# A minibinder series against a carboxymuconolactone decarboxylase-like domain-containing protein

The target was a carboxymuconolactone decarboxylase-like domain-containing protein.

Target sequence: MENKRLNMYKAAPELYKAMMSLENALQQTSLTPIEKELIKIRASQINGCAFCLNMHTRDARKIGETEQRIYLLNAWHEAGDLYSESEKAILRLTEEITLISKGGVSAETYQHAEKVLGVSKLAEVIMAAVVINGWNRIAISTELPID

Starting binder: SHGFPNLSPAQQRQRHQQLLQDARQYREFIRDLYQERADYLAQLRQNAAQGGDPKEERRIRAMLKFVYFMIRHNKKEFRETLQMIREIEAAMRQ

Predicted structure:
């Protein structure tokens, strides 16, 4: 028996294209390229998505992210000023959205992110986290190989 | 190896027709993906002609990256499907 799982684009092309439309909308947000990659990498670390980690760590390096910041992202809480206050608010929110079943998004995390980012950028971070979690789940469920 | 010689003649025929349909679908998907690539490349040229907005350029290039991935992935699966067609046709000739 073959161990390959379905190709989502072949099996559900319109649903896959809808995911691409969400991704396109996220490219038009106020999030910086670095902020987008931090959200994507952190969620992918938590979910254990090798495909997404491989892609987004590569993309982050291409836009000037450092090996140190990528390597230490899993431990950002202990990394002092390696990440800015805005980045820390984004990362904490991303973690709680990704680990939603562990208690949702705390009032402290939400209120701090709103204060630091403002309402518009807060909404963009929430949606970016939702979308990468969706991609993580597709890639993991279909066992996409790294290339 | 896909076990095609172990299938009954009726099962071989059914599987063969399924694989032929899969191959046709992959060909259509790859064609559509190349059209999407062409559309994004045209957008990239138009952006450059209009002054080269860096945010728009980054958006288009991000979408192109997804299209290139999809082309590579679907081409790989298309080739695997063609190989399975060759194998089942060989099994059906025995």
């Amino acid at each position: 028996m073959e161990n390959k799982r379905l190709n989502m684009y072949k099996a559900a092309p319109e649903l896959y294209k809808a995911m691409m439309s969400l991704e396109n909308a996220l490219q038009q947000t106020s999030l910086t390229p670095i902020e987008k990659e931090l959200i994507k990498i952190r969620a992918s670390q938590i979910n254990g998505c090798a495909f997404c980690l491989n892609m987004h760590t590569r993309d982050a390096r291409k836009i000037g992210e450092t090996e140190q910041r990528i390597y230490l992202l899993n431990a950002w809480h202990e990394a002092g000023d390696l990440y800015s206050e805005s980045e820390k608010a984004i990362l904490r929110l991303t973690e709680e959205i990704t680990l939603i079943s562990k208690g949702g998004v705390s009032a402290e995390t939400y209120q701090h992110a709103e204060k630091v980012l403002g309402v518009s950028k807060l909404a963009e971070v929430i949606m970016a986290a939702v979308v990468i979690n969706g991609w993580n789940r597709i890639a993991i469920s279909t066992e996409l190989p790294i290339d | 190896s896909h076990g095609f010689p172990n299938l009954s003649p009726a099962q071989q025929r059914q599987r063969h027709q399924q694989l032929l349909q899969d191959a046709r679908q992959y060909r259509e998907f790859i064609r559509d993906l190349y059209q999407e690539r062409a559309d994004y490349l045209a957008q990239l040229r138009q952006n450059a002609a209009q002054g080269g907005d860096p945010k728009e350029e980054r958006r288009i290039r991000a979408m192109l990256k997804f299209v290139y991935f999809m082309i590579r992935h679907n081409k790989k699966e298309f080739r695997e499907t063609l190989q399975m067609i060759r194998e089942i046709e060989a099994a059906m000739r025995q």

All structures and effects described here were computed, with no laboratory measurement.

## M63Y

The starting binder was the first reference, meaning the best design so far, from which each mutant was made. Its M63, in helix 2, lay against target M20 and N24. Predicted affinity for M63Y was compromised. The mutant could not be placed reliably on the target, perhaps because a rigid ring fitted poorly where flexible methionine had sat.

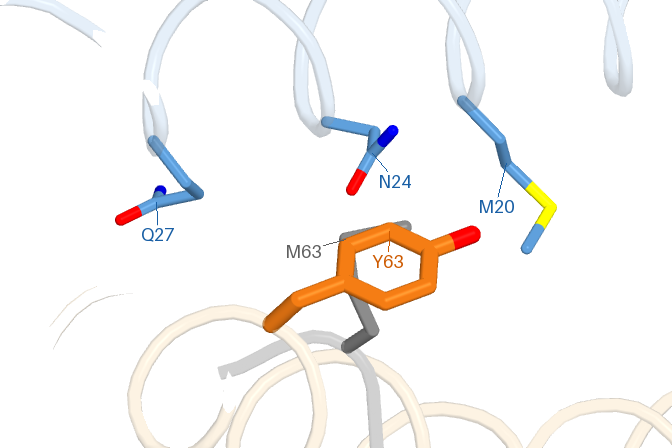
M63Y beside target M20, N24 and Q27, with the old side chain gray, the new one orange and target residues blue. These views use one predicted model apiece and draw its polar contacts as dashes; some don't hold up in repeat predictions, and the text doesn't count them.

## R58Y/R72H

In binder helix 2, R58 grazed target P33, and R72 formed a salt bridge with target D147. Introduced into this binder, R58Y/R72H was about neutral for predicted binding, and the reference stood. Y58 rested on target P33 and hydrogen-bonded to target E37, while H72 held no lasting contact. Gain and loss may have cancelled, or both may have been small.

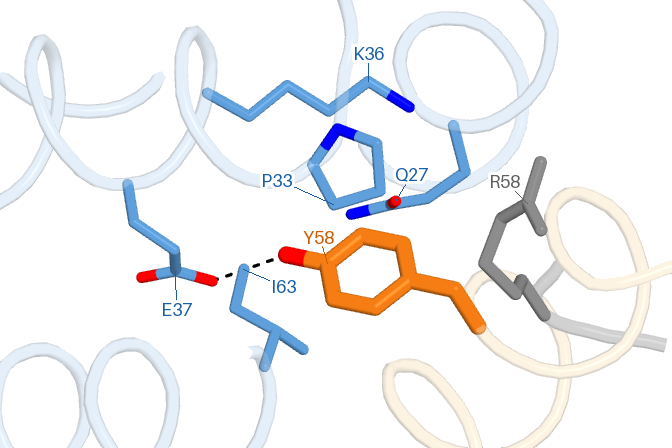
R58Y near target Q27, P33 and E37.

## M70L

Binder M70, in helix 2, contacted target Y9 and Y16. The modelled interaction between the target and the M70L mutant benefited greatly, and this mutant became the reference. L70 kept both tyrosine contacts and added target M20, while binder F66 gained target W135. Branched leucine, being less flexible than methionine, probably fitted this hydrophobic patch more snugly.

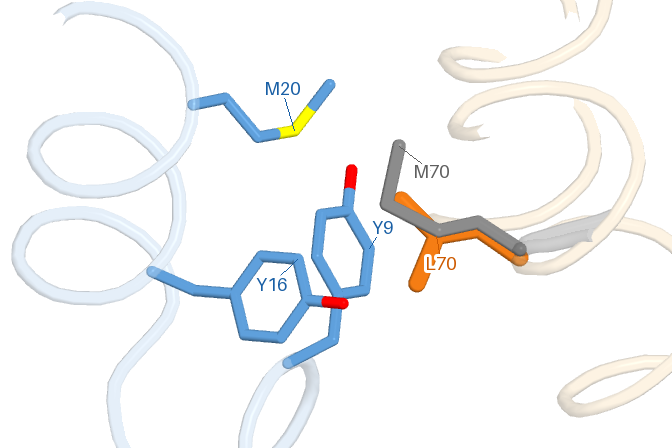
M70L among target Y9, Y16 and M20.

## L33D

Binder L33, in helix 1, leaned on target Y9. What L33D did to predicted binding was weaken it severely. No dependable complex emerged. The likely cost was replacing a nonpolar contact against the aromatic ring with a carboxylate, which is expensive to remove from water.

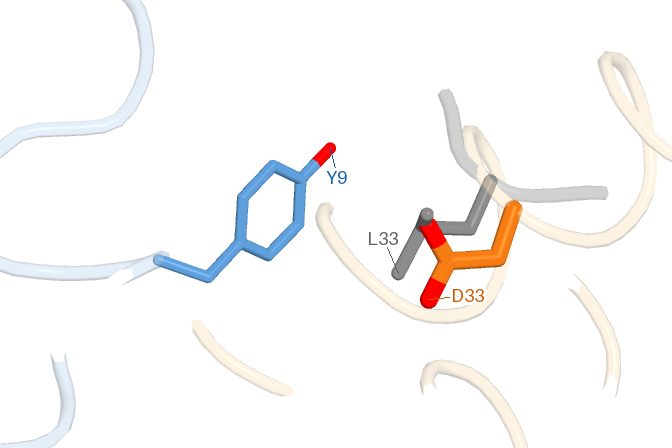
L33D beside target Y9.

## E77L

Binder E77, in helix 2, lay against target K4 and N7 and hydrogen-bonded to the latter. For the modelled complex, E77L was a strongly affinity-reducing change. The mutant's placement was uncertain, but a leucine side chain cannot hydrogen-bond or complement a lysine's charge, so the site appeared to need a polar, probably acidic, residue.

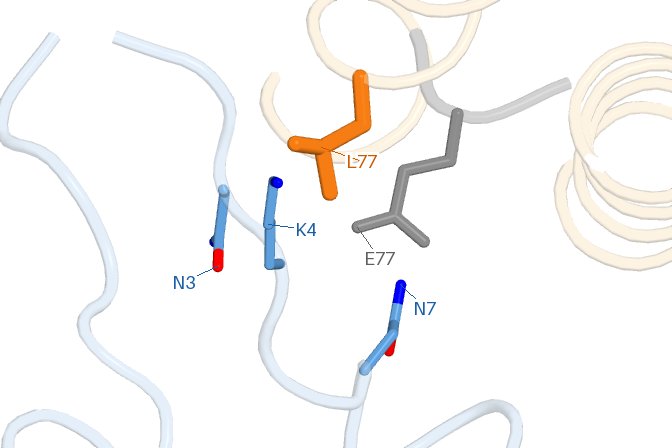
E77L near target N3, K4 and N7.

## F29W/L70W

Binder F29, in helix 1, touched target Y9 and K10, while binder L70 met target Y9, Y16 and M20. Compared with the reference, F29W/L70W was predicted to reduce affinity sharply. W29 retained only target K10. W70 lost target M20, added target N7 and L144, and hydrogen-bonded to target Y16. Among other shifts, binder Y26 lost target K10 and binder E77 lost its hydrogen bond to target N7. The added bulk plausibly distorted the fit, though neither tryptophan was tested alone.

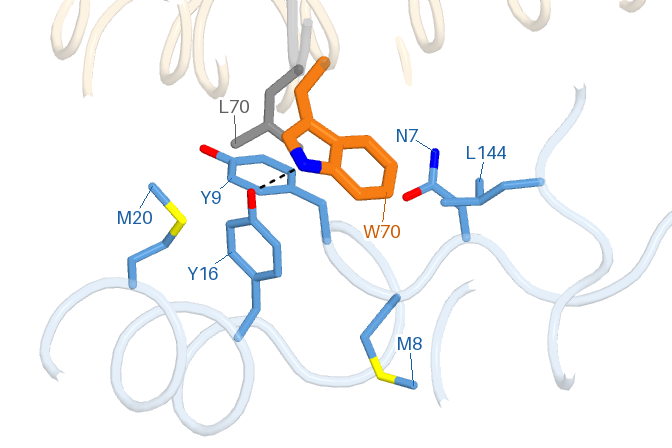
L70W among target N7, Y9, Y16, M20 and L144.

## F69A/N74S

In binder helix 2, F69 covered target F51 and L144, and N74 hydrogen-bonded to target N7. Computed affinity for F69A/N74S was badly compromised. No trustworthy binding arrangement was found. Shortening these side chains could have removed a hydrophobic anchor, a hydrogen bond or both.

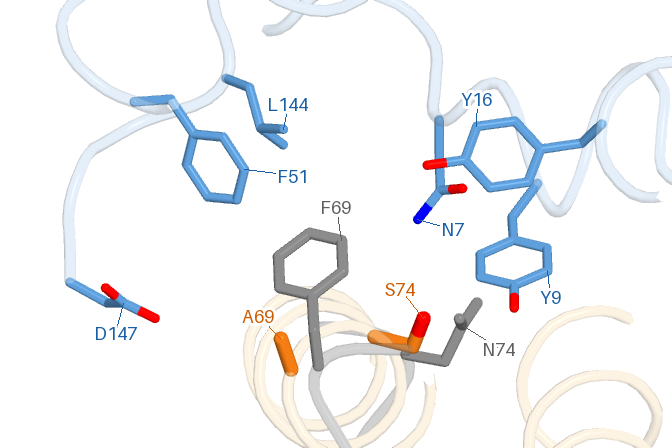
F69A/N74S near target N7, F51 and L144.

## F4R/A62P

Binder F4, in a loop, contacted target M1, and binder A62, in helix 2, sat against target Q27. Introduced together, these edits were a major setback for predicted binding. The mutant's contacts could not be assigned. Proline lacks the backbone NH that a helix needs, making A62P the natural suspect, but F4R may have contributed.

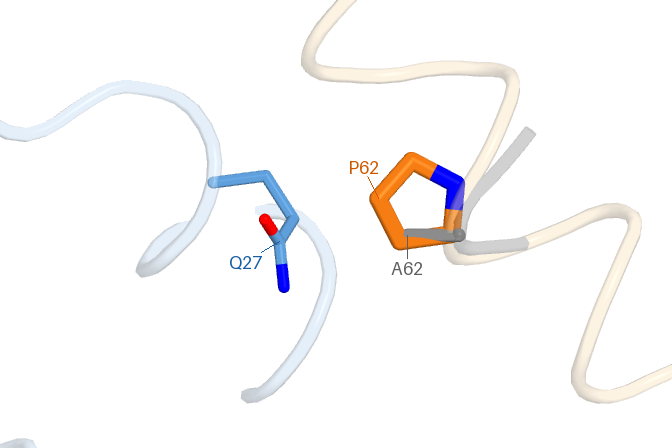
A62P beside target Q27.

## Y26E/L33F

In binder helix 1, Y26 rested on target K10 and L33 on target Y9. The predicted interaction between the target and the Y26E/L33F mutant suffered heavily. No clear binding mode remained. Glutamate may have been a poor substitute for a ring lying along the lysine, despite its favorable charge, or phenylalanine may have crowded target Y9.

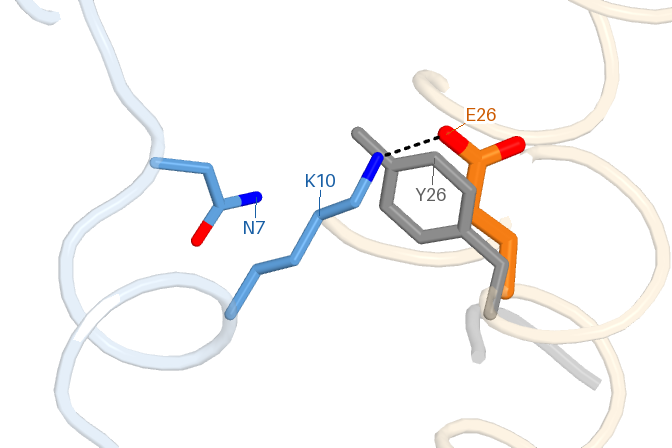
Y26E near target N7 and K10.

## F29A/F66M

Binder F29 touched target Y9 and K10, and binder F66, in helix 2, touched target M20, E23 and W135. For the modelled complex, F29A/F66M was an affinity-enhancing change, and both edits joined M70L in the reference. A29 still reached target Y9, and M66 kept all its predecessor's partners. Binder H73 gained target L144, while binder R58 left target P33. Less bulky side chains may have let the helices settle better, although the credit could not be divided between the edits.

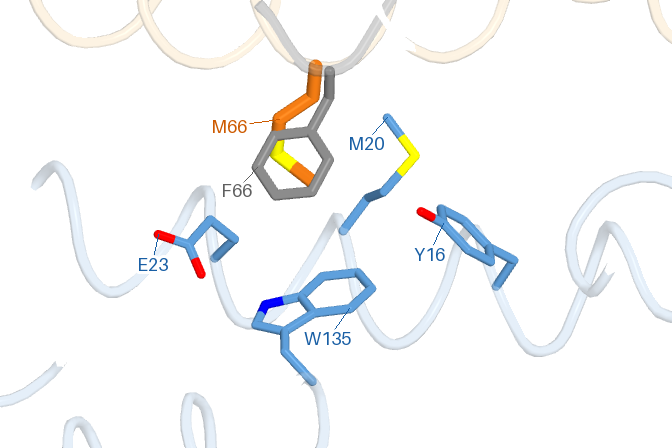
F66M among target Y16, M20, E23 and W135.

## R59A/E80I

In binder helix 2, R59 stretched along target N24, Q27 and Q28, hydrogen-bonding to the first, and E80 formed a salt bridge with target K4. What R59A/E80I did to expected binding was weaken it greatly. The resulting complex was too uncertain to read. The edits removed polar groups from widely separated parts of the interface, and either loss could have been responsible.

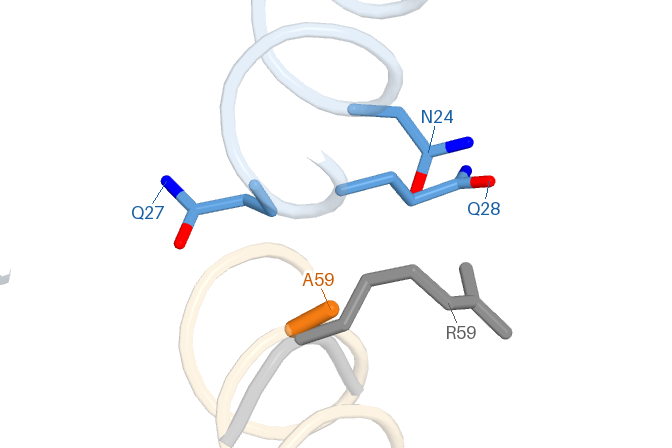
R59A, laid onto the reference's pose, near target N24, Q27 and Q28.

## E36M/E77D

Binder E36, in helix 1, formed a salt bridge with target K17. Binder E77 lay against target K4, paired with its charge and hydrogen-bonded to target N7. Compared with the reference, E36M/E77D was predicted to enhance affinity, and both edits were carried forward. M36 nestled against target K17 and M20, while D77 preserved both polar links. Binder R15 gained a salt bridge to target E2 and binder Y26 reached target N7, though binder H73 lost target L144. Methionine may have extended the hydrophobic contact, or the shorter acid may have fitted better.

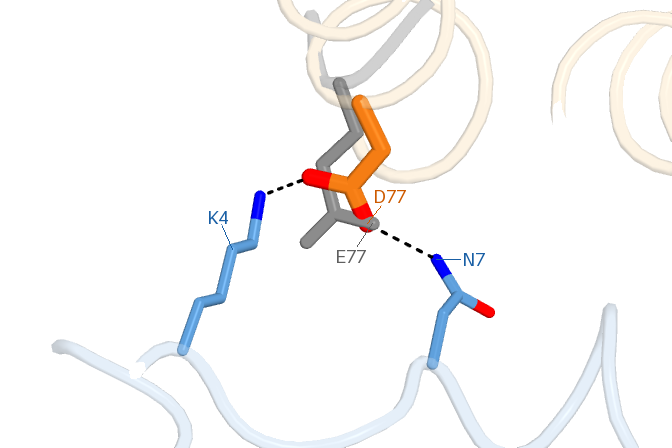
E77D beside target K4 and N7.

## R72H

Binder R72 still formed its salt bridge with target D147. Predicted affinity for R72H was essentially unaltered, and the edit was not kept. H72 found no stable partner, and the bridge from binder R15 to target E2 also disappeared, suggesting that neither ion pair contributed much. Water competes effectively with such pairs when they are exposed.

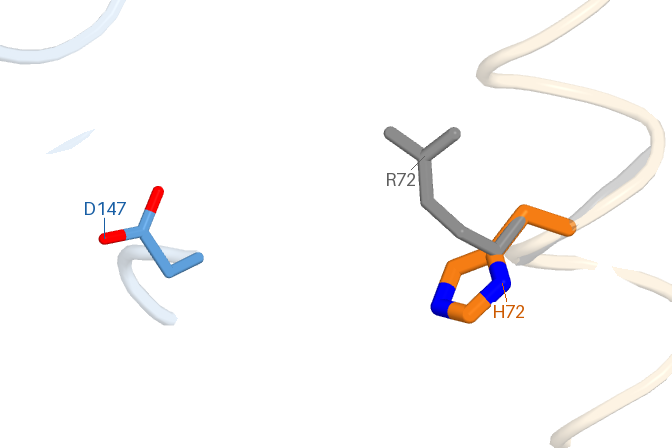
R72H beside target D147.

## Y68N

Binder Y68, in helix 2, made no persistent contact with the target. Introduced into the reference, Y68N was roughly neutral for computed binding and was set aside. N68 likewise stayed out of contact, which probably explained the tolerance.

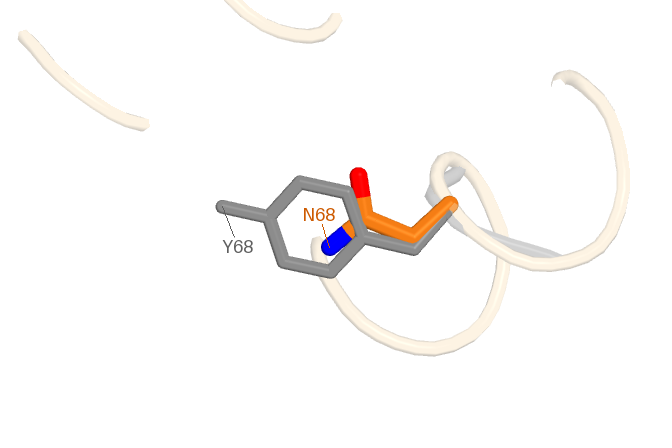
Y68N, with no target residue close enough to be drawn.

## R58V

Binder R58 lay at the margin of the interface, at most brushing target P33. The modelled interaction between the target and the R58V mutant was largely unaffected, so arginine stayed. V58 only skimmed target Q27, and binder K65 was no longer near the like charge of target K62. As with the earlier tyrosine, position 58 seemed to matter little.

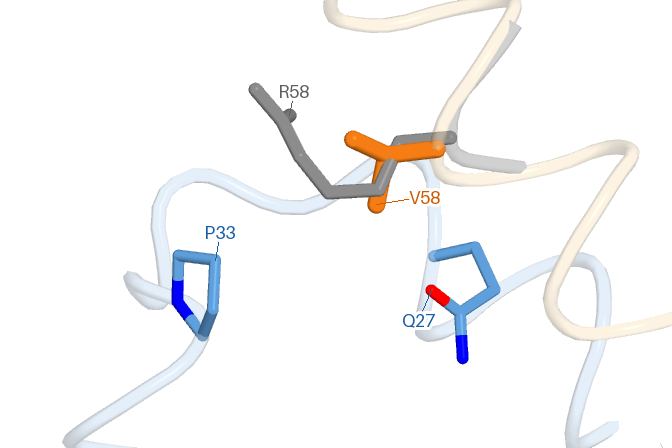
R58V near target Q27 and P33.

## V67I

Binder V67, in helix 2, made only glancing contact with target M20. For the predicted complex, V67I was a nearly affinity-neutral change and was not retained. I67 remained marginal against target M20, and binder R15 lost its bridge to target E2. The extra carbon apparently added no useful packing.

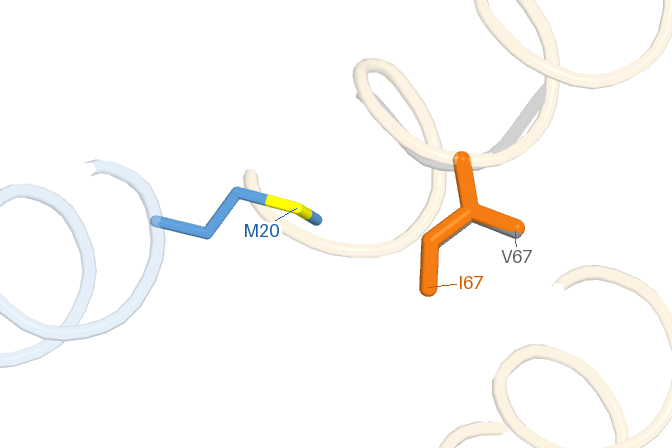
V67I beside target M20.

## F29A/E36M/F66M/M70L/E77D

The best design of the series carried these five edits and was predicted to bind far better than the starting binder.

Final binder: SHGFPNLSPAQQRQRHQQLLQDARQYREAIRDLYQMRADYLAQLRQNAAQGGDPKEERRIRAMLKMVYFLIRHNKKDFRETLQMIREIEAAMRQ

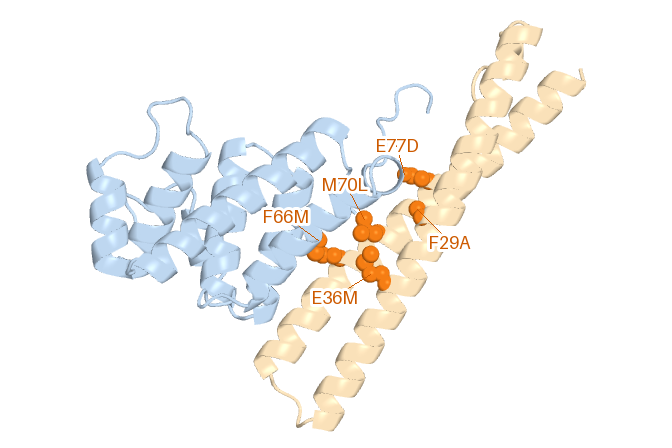
The final complex, with the target pale blue, the binder pale orange and the side chains of F29A/E36M/F66M/M70L/E77D as orange spheres.

The predictions favored a nonpolar, largely aliphatic binder surface over target Y9, Y16, M20 and W135. Binder L70 had the clearest support, and single edits also argued for keeping L33 and M63. Binder A29 with M66, and M36 with D77, were favored as pairs. Beside this core, the predictions favored an acid at binder position 77, facing target K4 and N7.

Binder Y26 on target K10, R59 on target N24, A62 on target Q27, F69 on target F51 and L144, N74 on target N7 and E80 on target K4 also seemed worth preserving, although each was changed only in a double mutant. Binder positions 58, 67, 68 and 72 tolerated the replacements tried. Within the binder, the predictions disfavored an acid at 33, tyrosine at 63 and leucine at 77. With less certainty, they also argued against larger rings at 29, 33 and 70 and against proline within helix 2.